# Side-chain swaps in a minibinder for thioredoxin

The target is thioredoxin from Chlamydiota.

Target sequence: MSEFIKEILEDDFDKETRQGTMLIDFFADWCGPCRQLTPILEEVAKEVKEVNFIKINIDAAQTVAARLEITSIPTLVLLKDGKEVDRVVGLIEADDLKTFLAKA

Starting minibinder: SRERRLRELLKRWMERRGIPFGFNRVSDEILYRMFKALAEGSPGATIIPHPSDPDKVIIIFYLDPNEVHFLTVTRDQAEEAIELVRRFLRQ

Backbone model:
């Protein structure tokens, strides 16, 4: 279990994402590029402390995934105080991720 | 063209049955390519059982090495769509 990325369940999604700056990693266990993304997220989370890094498994969170229109993974959604700022689809490198996070 | 007609057929079939074209927001091009690959047995698309819902399957479509497209439907819905595409392609 990563100390830098908190996995949440569907029932906790709205509560956990209502406030603050959140980066949400939508993933599944069968997704190869999702596994490649994990160490990149961990690297960036150590450097960007003002962002809360969370992840949610789309197979256990079908209602949330549908509501946010997640159709491919990995998908990274950036929220500020519960409102979507932007999203990125697919594997992303650390420098581009830092640039993306600066949008919030 | 024949490709455009098949894309429209799949879109209408999904809409009429409440199957998640609107629910999963998968583009009609991705949906078409996904089911065509399954119907033809072509590489790039596969079906796996849903890890926790025995009535569901996950259709996985690999177009780009950096992401995986997916559609979660019932097994019956997947079978219906594949057969619809197969019948269309045989015409």
């Amino acid at each position: 279990m990563s100390e830098f990325i908190k996995e949440i369940l569907e029932d906790d999604f709205d509560k956990e994402t209502r406030q603050g700056t959140m980066l949400i990693d939508f993933f599944a266990d069968w997704c190869g590029p999702c596994r490649q993304l994990t160490p990149i997220l961990e690297e960036v989370a150590k450097e960007v402390k003002e962002v809360n890094f969370i992840k949610i498994n789309i197979d256990a969170a079908q209602t949330v995934a549908a509501r946010l229109e997640i159709t491919s993974i990995p998908t990274l959604v950036l929220l500020k105080d519960g409102k979507e700022v932007d999203r990125v689809v697919g594997l992303i490198e650390a420098d581009d991720l830092k640039t993306f996070l600066a949008k919030a | 063209s024949r490709e455009r007609r098949l894309r429209e057929l799949l879109k209408r079939w999904m809409e009429r049955r409440g199957i998640p074209f609107g629910f999963n927001r998968v583009s009609d091009e991705i949906l078409y390519r996904m089911f065509k690959a399954l119907a033809e047995g072509s590489p790039g698309a596969t079906i796996i059982p849903h890890p926790s819902d025995p009535d569901k399957v996950i259709i996985i479509f690999y177009l780009d090495p950096n992401e995986v497209h997916f559609l979660t439907v019932t097994r019956d819905q997947a079978e219906e769509a594949i057969e619809l595409v197969r019948r269309f392609l045989r015409q």

Every structure here, and every rise, fall or lack of change in affinity, is a computed estimate rather than a measurement.

## Round 1: H50N

We begin with H50N, in a binder loop, and it is expected to reduce affinity. The histidine rests against target D59 and hydrogen-bonds to both the D59 backbone and target Q62. The smaller asparagine only grazes Q62, and binder K56 loses its own bond to that residue. Binder S52 picks up the D59 backbone, apparently without making up the difference.

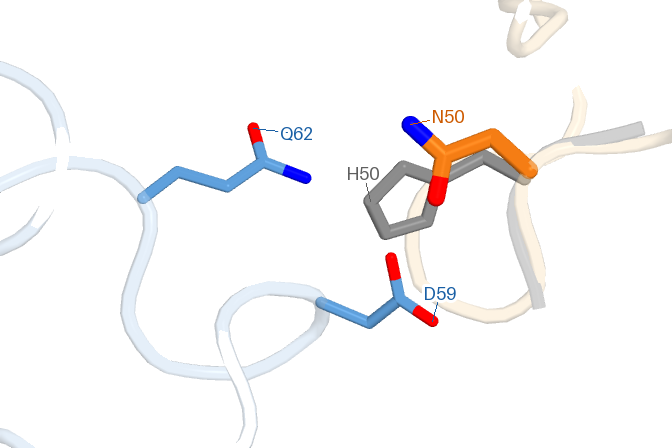
H50N beside target D59 and Q62, with the old side chain in gray, the new one in orange and target residues in blue. Throughout, dashed lines are the polar contacts of just the one model drawn; the description keeps to bonds found in a majority of the models.

## Round 2: K56S

Back on the starting design, the loop swap K56S lowers predicted affinity. Lysine is long enough to hydrogen-bond to target Q62, whereas serine finds no lasting partner. Lost reach is a plausible cause, though binder H50 and E67 also lose packing against target D59 and V89, respectively.

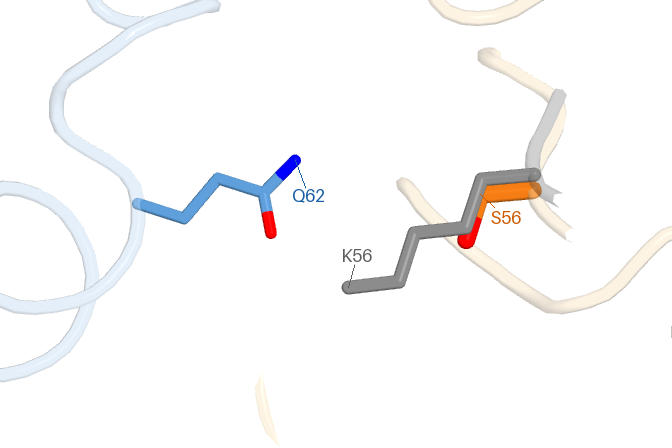
K56S, shown with target Q62.

## Round 3: N24S and F70L

Next come N24S and F70L, which together are expected to reduce affinity sharply. Binder loop position 24 has no stable contact either way. Binder F70, on the third strand, lies against target W30, I58, I70, T71, S72 and I73. Leucine keeps the backbone hydrogen bond to T71 but gives up target I58, I70 and S72. It probably underfills this largely hydrophobic patch, although we cannot separate the two swaps.

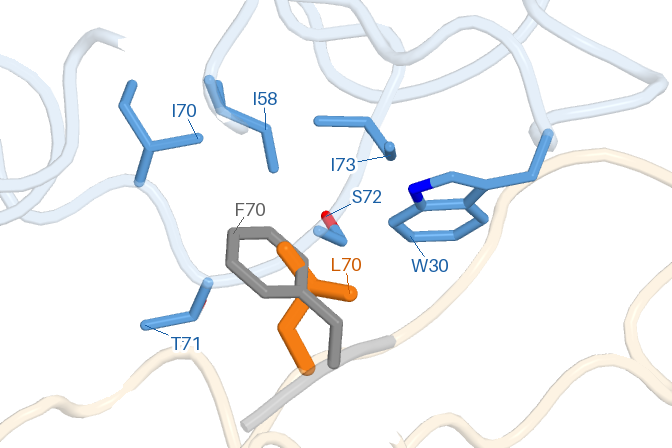
F70L among target W30, I58, I70, T71, S72 and I73.

## Round 4: H50N and E67A

Now we pair H50N with another loop swap, E67A, and the combination is expected to enhance affinity greatly. Binder E67 hydrogen-bonds to target S72 and leans on V89; alanine just brushes target P33, I73, P74, V89 and G90. Binder N50 bonds to target Q62, the backbone of binder G22 gains a bond to target T71, and binder R25 reaches target V89.

Since H50N alone is unfavorable, the gain points to E67A, at least in this pairing. Plausibly, a charged glutamate is costly in such tight, mostly nonpolar surroundings. Both swaps carry forward in the best design so far.

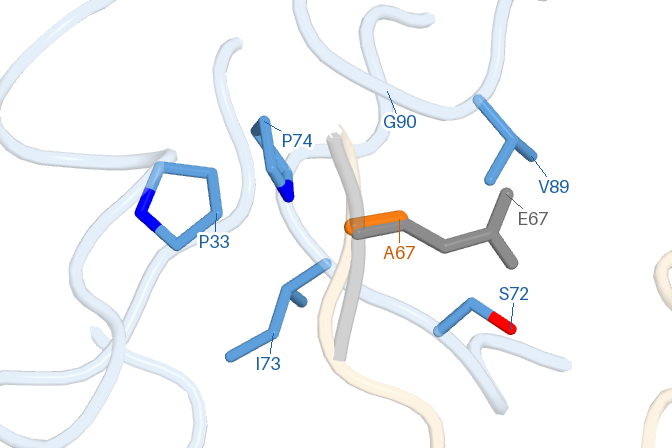
E67A with target P33, S72, I73, P74, V89 and G90.

## Round 5: A67L

With A67L, we get a large drop in expected affinity. Alanine's light touches give way to leucine pressing on target G90, while binder G22 loses its bond to target T71 and binder R25 moves off target V89. Leucine is nonpolar too, so the likely trouble is its bulk.

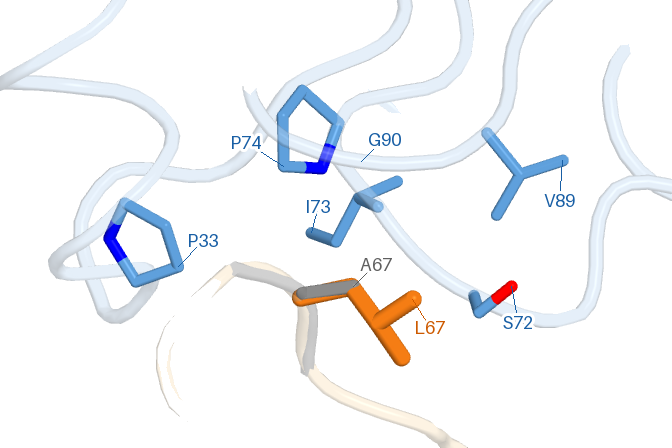
A67L with target P33, S72, I73, P74, V89 and G90.

## Round 6: N24S and G44L

The loop swaps N24S and G44L are expected to reduce affinity. Neither position holds a contact with the target, before or after. Elsewhere, binder I48 comes away from target W30, and binder R25 from target V89. Replacing a flexible glycine could reshape a loop, but either swap might be responsible.

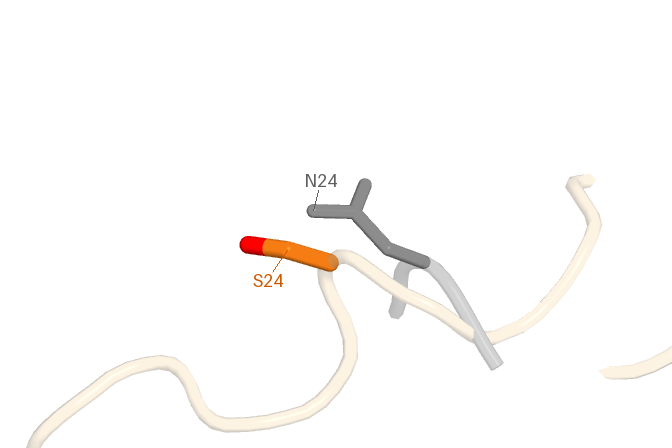
N24S, with no target residue near enough to draw.

## Round 7: P43D and A81L

Combining P43D, in a loop, with A81L, in the third helix, makes predicted affinity fall steeply. Neither the old nor the new side chains engage the target, and the contacts do not explain the result.

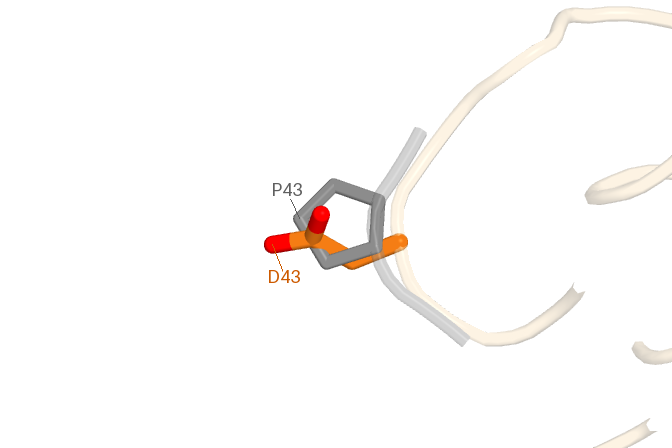
P43D, with no target residue within drawing range.

## Round 8: A67H

We return to binder position 67 with A67H, which is expected to reduce affinity substantially. Histidine presses against target V89 and G90, which alanine only skims. Binder R25 gains a salt bridge to target E69, but hydrogen bonds from binder G22 to target T71 and from binder N50 to target Q62 disappear. Glutamate, leucine and histidine differ in chemistry, yet all trail alanine, suggesting that space here is limited.

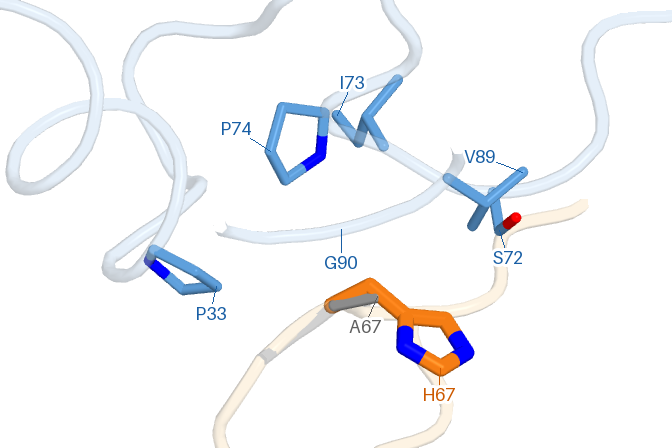
A67H with target P33, S72, I73, P74, V89 and G90.

## Round 9: N50E and H69N

For N50E with H69N, the prediction is a large loss of affinity. Binder H69, on the third strand, sits against target S72 and hydrogen-bonds to it; asparagine hardly reaches target T71 or S72. In the binder loop, glutamate gives up N50's bond to target Q62 and brings a negative charge near target D59. Either change could hurt, and a new bond from binder T72 to target Q62 does not appear to compensate.

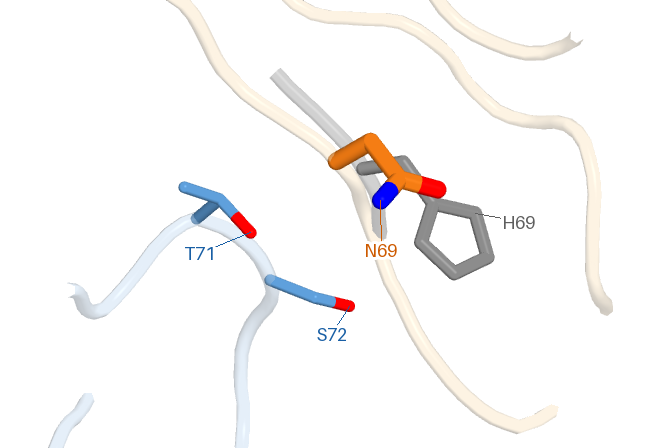
H69N beside target T71 and S72.

## Round 10: Y62F and N66L

Together, the loop swaps Y62F and N66L are expected to reduce affinity. Either aromatic ring at binder position 62 only grazes target W30. Leucine at binder position 66 keeps asparagine's packing and backbone hydrogen bond with target L91. With these contacts preserved, the cause remains unclear.

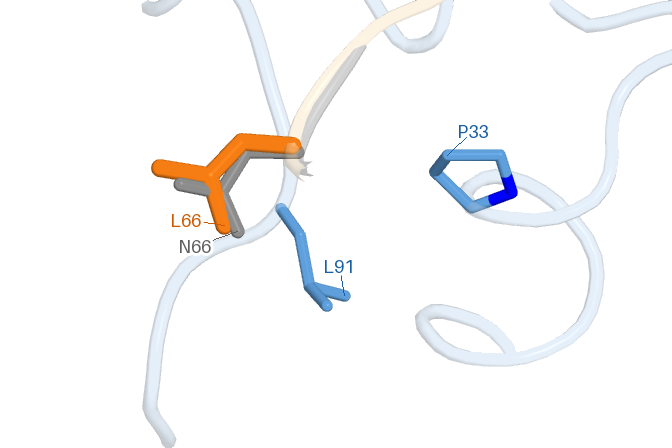
N66L with target P33 and L91.

## Round 11: F21M

Predicted affinity goes down with the single swap F21M. The binder's loop phenylalanine has a faint contact with target T71, and methionine has none that persists. That is little to lose, so the ring may matter more for supporting the binder's own loop.

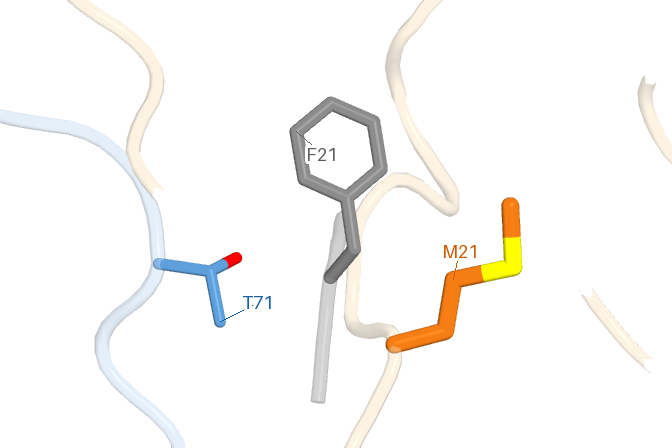
F21M near target T71.

## Round 12: F21Y and P65M

Here we try F21Y with P65M, a pair expected to reduce affinity. Tyrosine loses the light touch on target T71, while methionine, like proline, just brushes target P33. Binder I48 also slips off target W30. The added hydroxyl or the loss of proline's rigidity might disturb these loops; we cannot tell which.

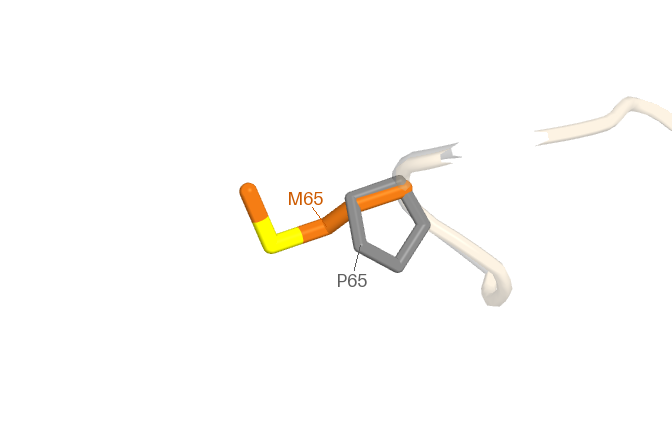
P65M, with no target residue close enough to show.

## Round 13: P51A and S52L

Swapping two loop neighbors, P51A and S52L, lowers expected affinity. Proline rests on target D59, whereas alanine only skims target Q62. Serine hydrogen-bonds to the D59 backbone and lies against Q62; leucine contacts target A60 and Q62 but loses that bond. This polar edge may suit a stiff loop with small polar groups, though neither swap is tested alone.

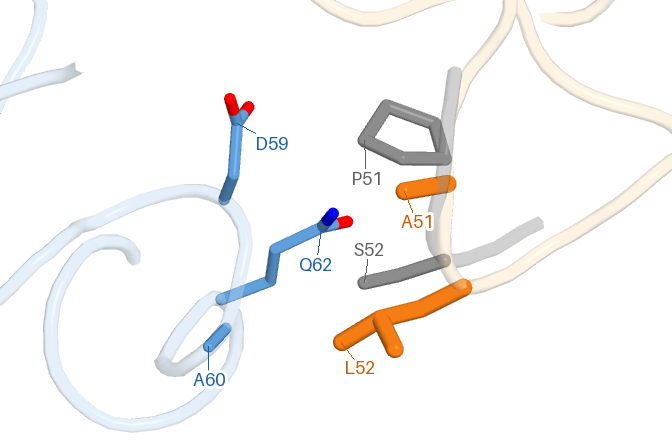
S52L and P51A with target D59, A60 and Q62.

## Round 14: R25H and A67S

R25H together with A67S is expected to reduce affinity markedly. The binder's loop arginine lies against target V89, despite the like charge of target R87 nearby; histidine makes only glancing contact with target T71 and S72. Serine keeps alanine's light contacts but adds a hydroxyl in mostly nonpolar surroundings. Shorter reach, added polarity or both could account for the loss.

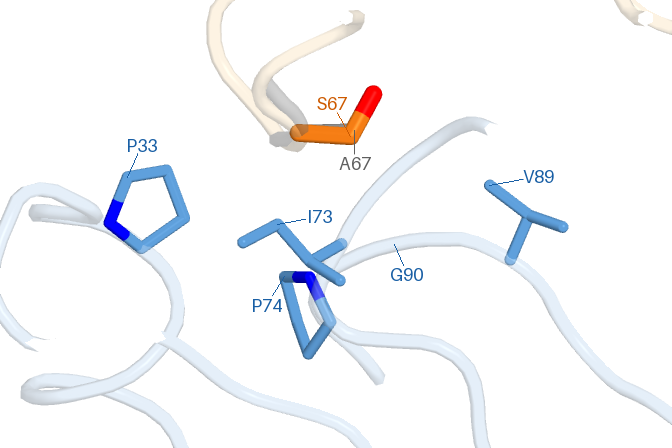
A67S with target P33, I73, P74, V89 and G90.

## Round 15: F21H

When we make F21H, computed affinity declines. Histidine grazes target T71 much as phenylalanine does, but binder R25 and I48 lose their packing on target V89 and W30, respectively. The bond to target Q62 passes from binder N50 to S52. As with methionine and tyrosine, the replacement may support the loop less well than a plain nonpolar ring.

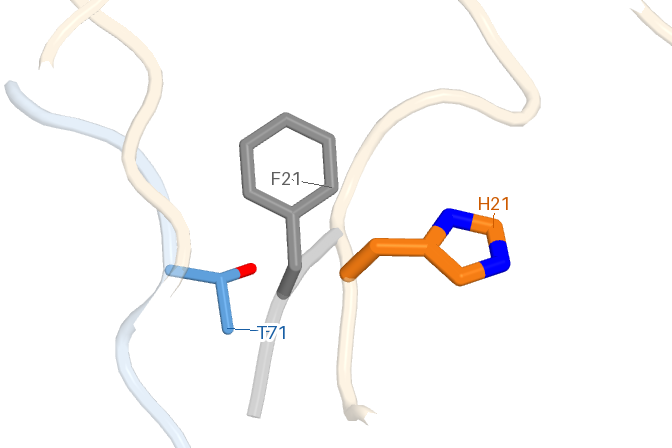
F21H near target T71.

## Round 16: A37V

A37V, in the binder's second helix, is expected to enhance affinity. Neither alanine nor valine has a lasting target contact, so the effect looks indirect. Binder P20 now settles against target A66, binder F21 against target T71, and binder R25 forms a salt bridge with target E69. In exchange, binder G22, R25 and N50 let go of target T71, V89 and Q62, respectively.

Perhaps the larger valine adjusts the binder's internal packing and repositions the loop carrying P20 and F21. We keep this swap in the best design so far.

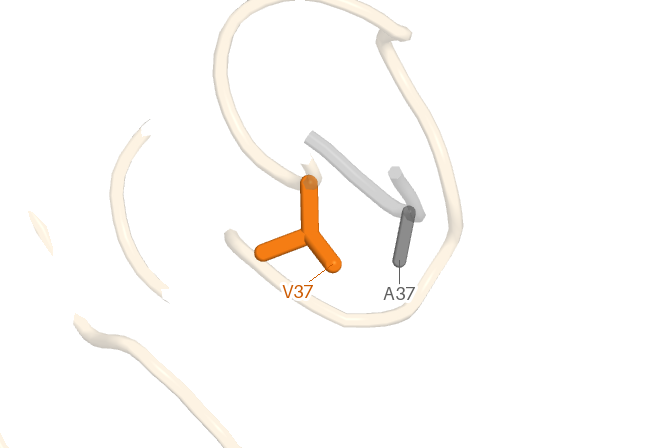
A37V, with no target residue near enough to draw.

## Round 17: R25G and S52N

On that background, R25G with S52N brings a large fall in predicted affinity. Glycine removes arginine's salt bridge to target E69 and its packing against target E69 and R87. Asparagine trades serine's contacts with target D59 and A60 for a hydrogen bond to target Q62. Binder P20, F21 and I48 lose their packing too. A loop that has lost its anchor is a reasonable reading, but S52N may contribute.

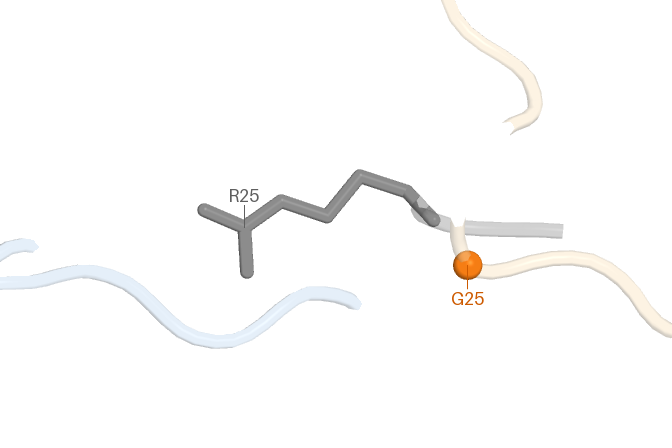
R25G, with the old binder overlaid on the new pose and no target residue close enough to draw.

## Round 18: N50H

Restoring histidine with N50H is expected to leave affinity about the same. In this background, asparagine already rests on target D59 and bonds to its backbone, which may explain the contrast with round 1. Histidine adds a bond to target Q62, but binder D53 loses its own, and binder S52 leaves target D59 and A60. The changes seem to cancel, and asparagine stays.

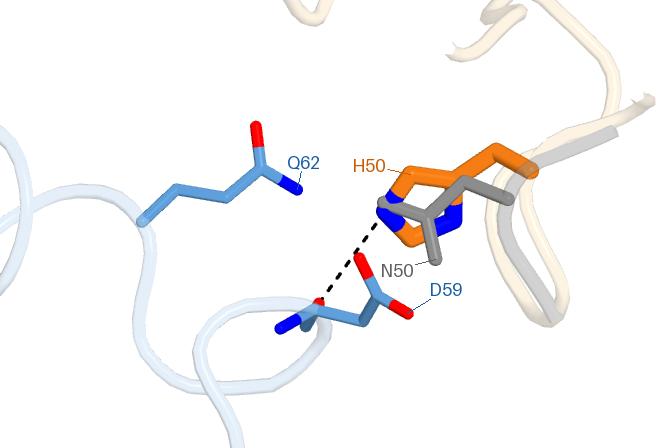
N50H beside target D59 and Q62.

## The design with A37V, H50N and E67A

The best design overall comes from round 16 and carries A37V, H50N and E67A. Its expected affinity is far above that of the start, and its interface is predicted with confidence.

Final sequence: SRERRLRELLKRWMERRGIPFGFNRVSDEILYRMFKVLAEGSPGATIIPNPSDPDKVIIIFYLDPNAVHFLTVTRDQAEEAIELVRRFLRQ

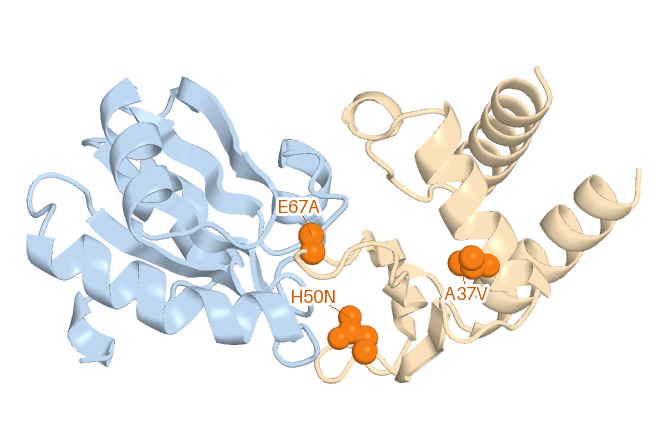
The final complex, with the target in pale blue, the binder in pale orange and the side chains changed by A37V, H50N and E67A as orange spheres.

So what does this thioredoxin want? The predictions favor a hydrophobic center, with binder I48, I58, I60, V68 and an aromatic F70 gathered on target W30. Backbone hydrogen bonds join binder N66, V68 and F70 to target L91, I73 and T71, respectively, while binder H69 rests on target S72. Within that stretch, binder position 67 does best small and nonpolar, as alanine.

Around the center, the favored binder has phenylalanine at 21, a long, positive arginine at 25 facing target E69, and valine at 37 behind the interface. Its loop from 50 to 56 keeps a proline and offers hydrogen-bonding groups to target D59 and Q62, with asparagine or histidine serving about equally at 50 in the final setting.

The predictions argue against bulk or negative charge at binder position 67, replacing binder F21 and trimming binder K56 to serine. Less directly, since the evidence comes from paired swaps, they also discourage shrinking binder R25, H69 or F70, and assuming that positions away from the target are free to change.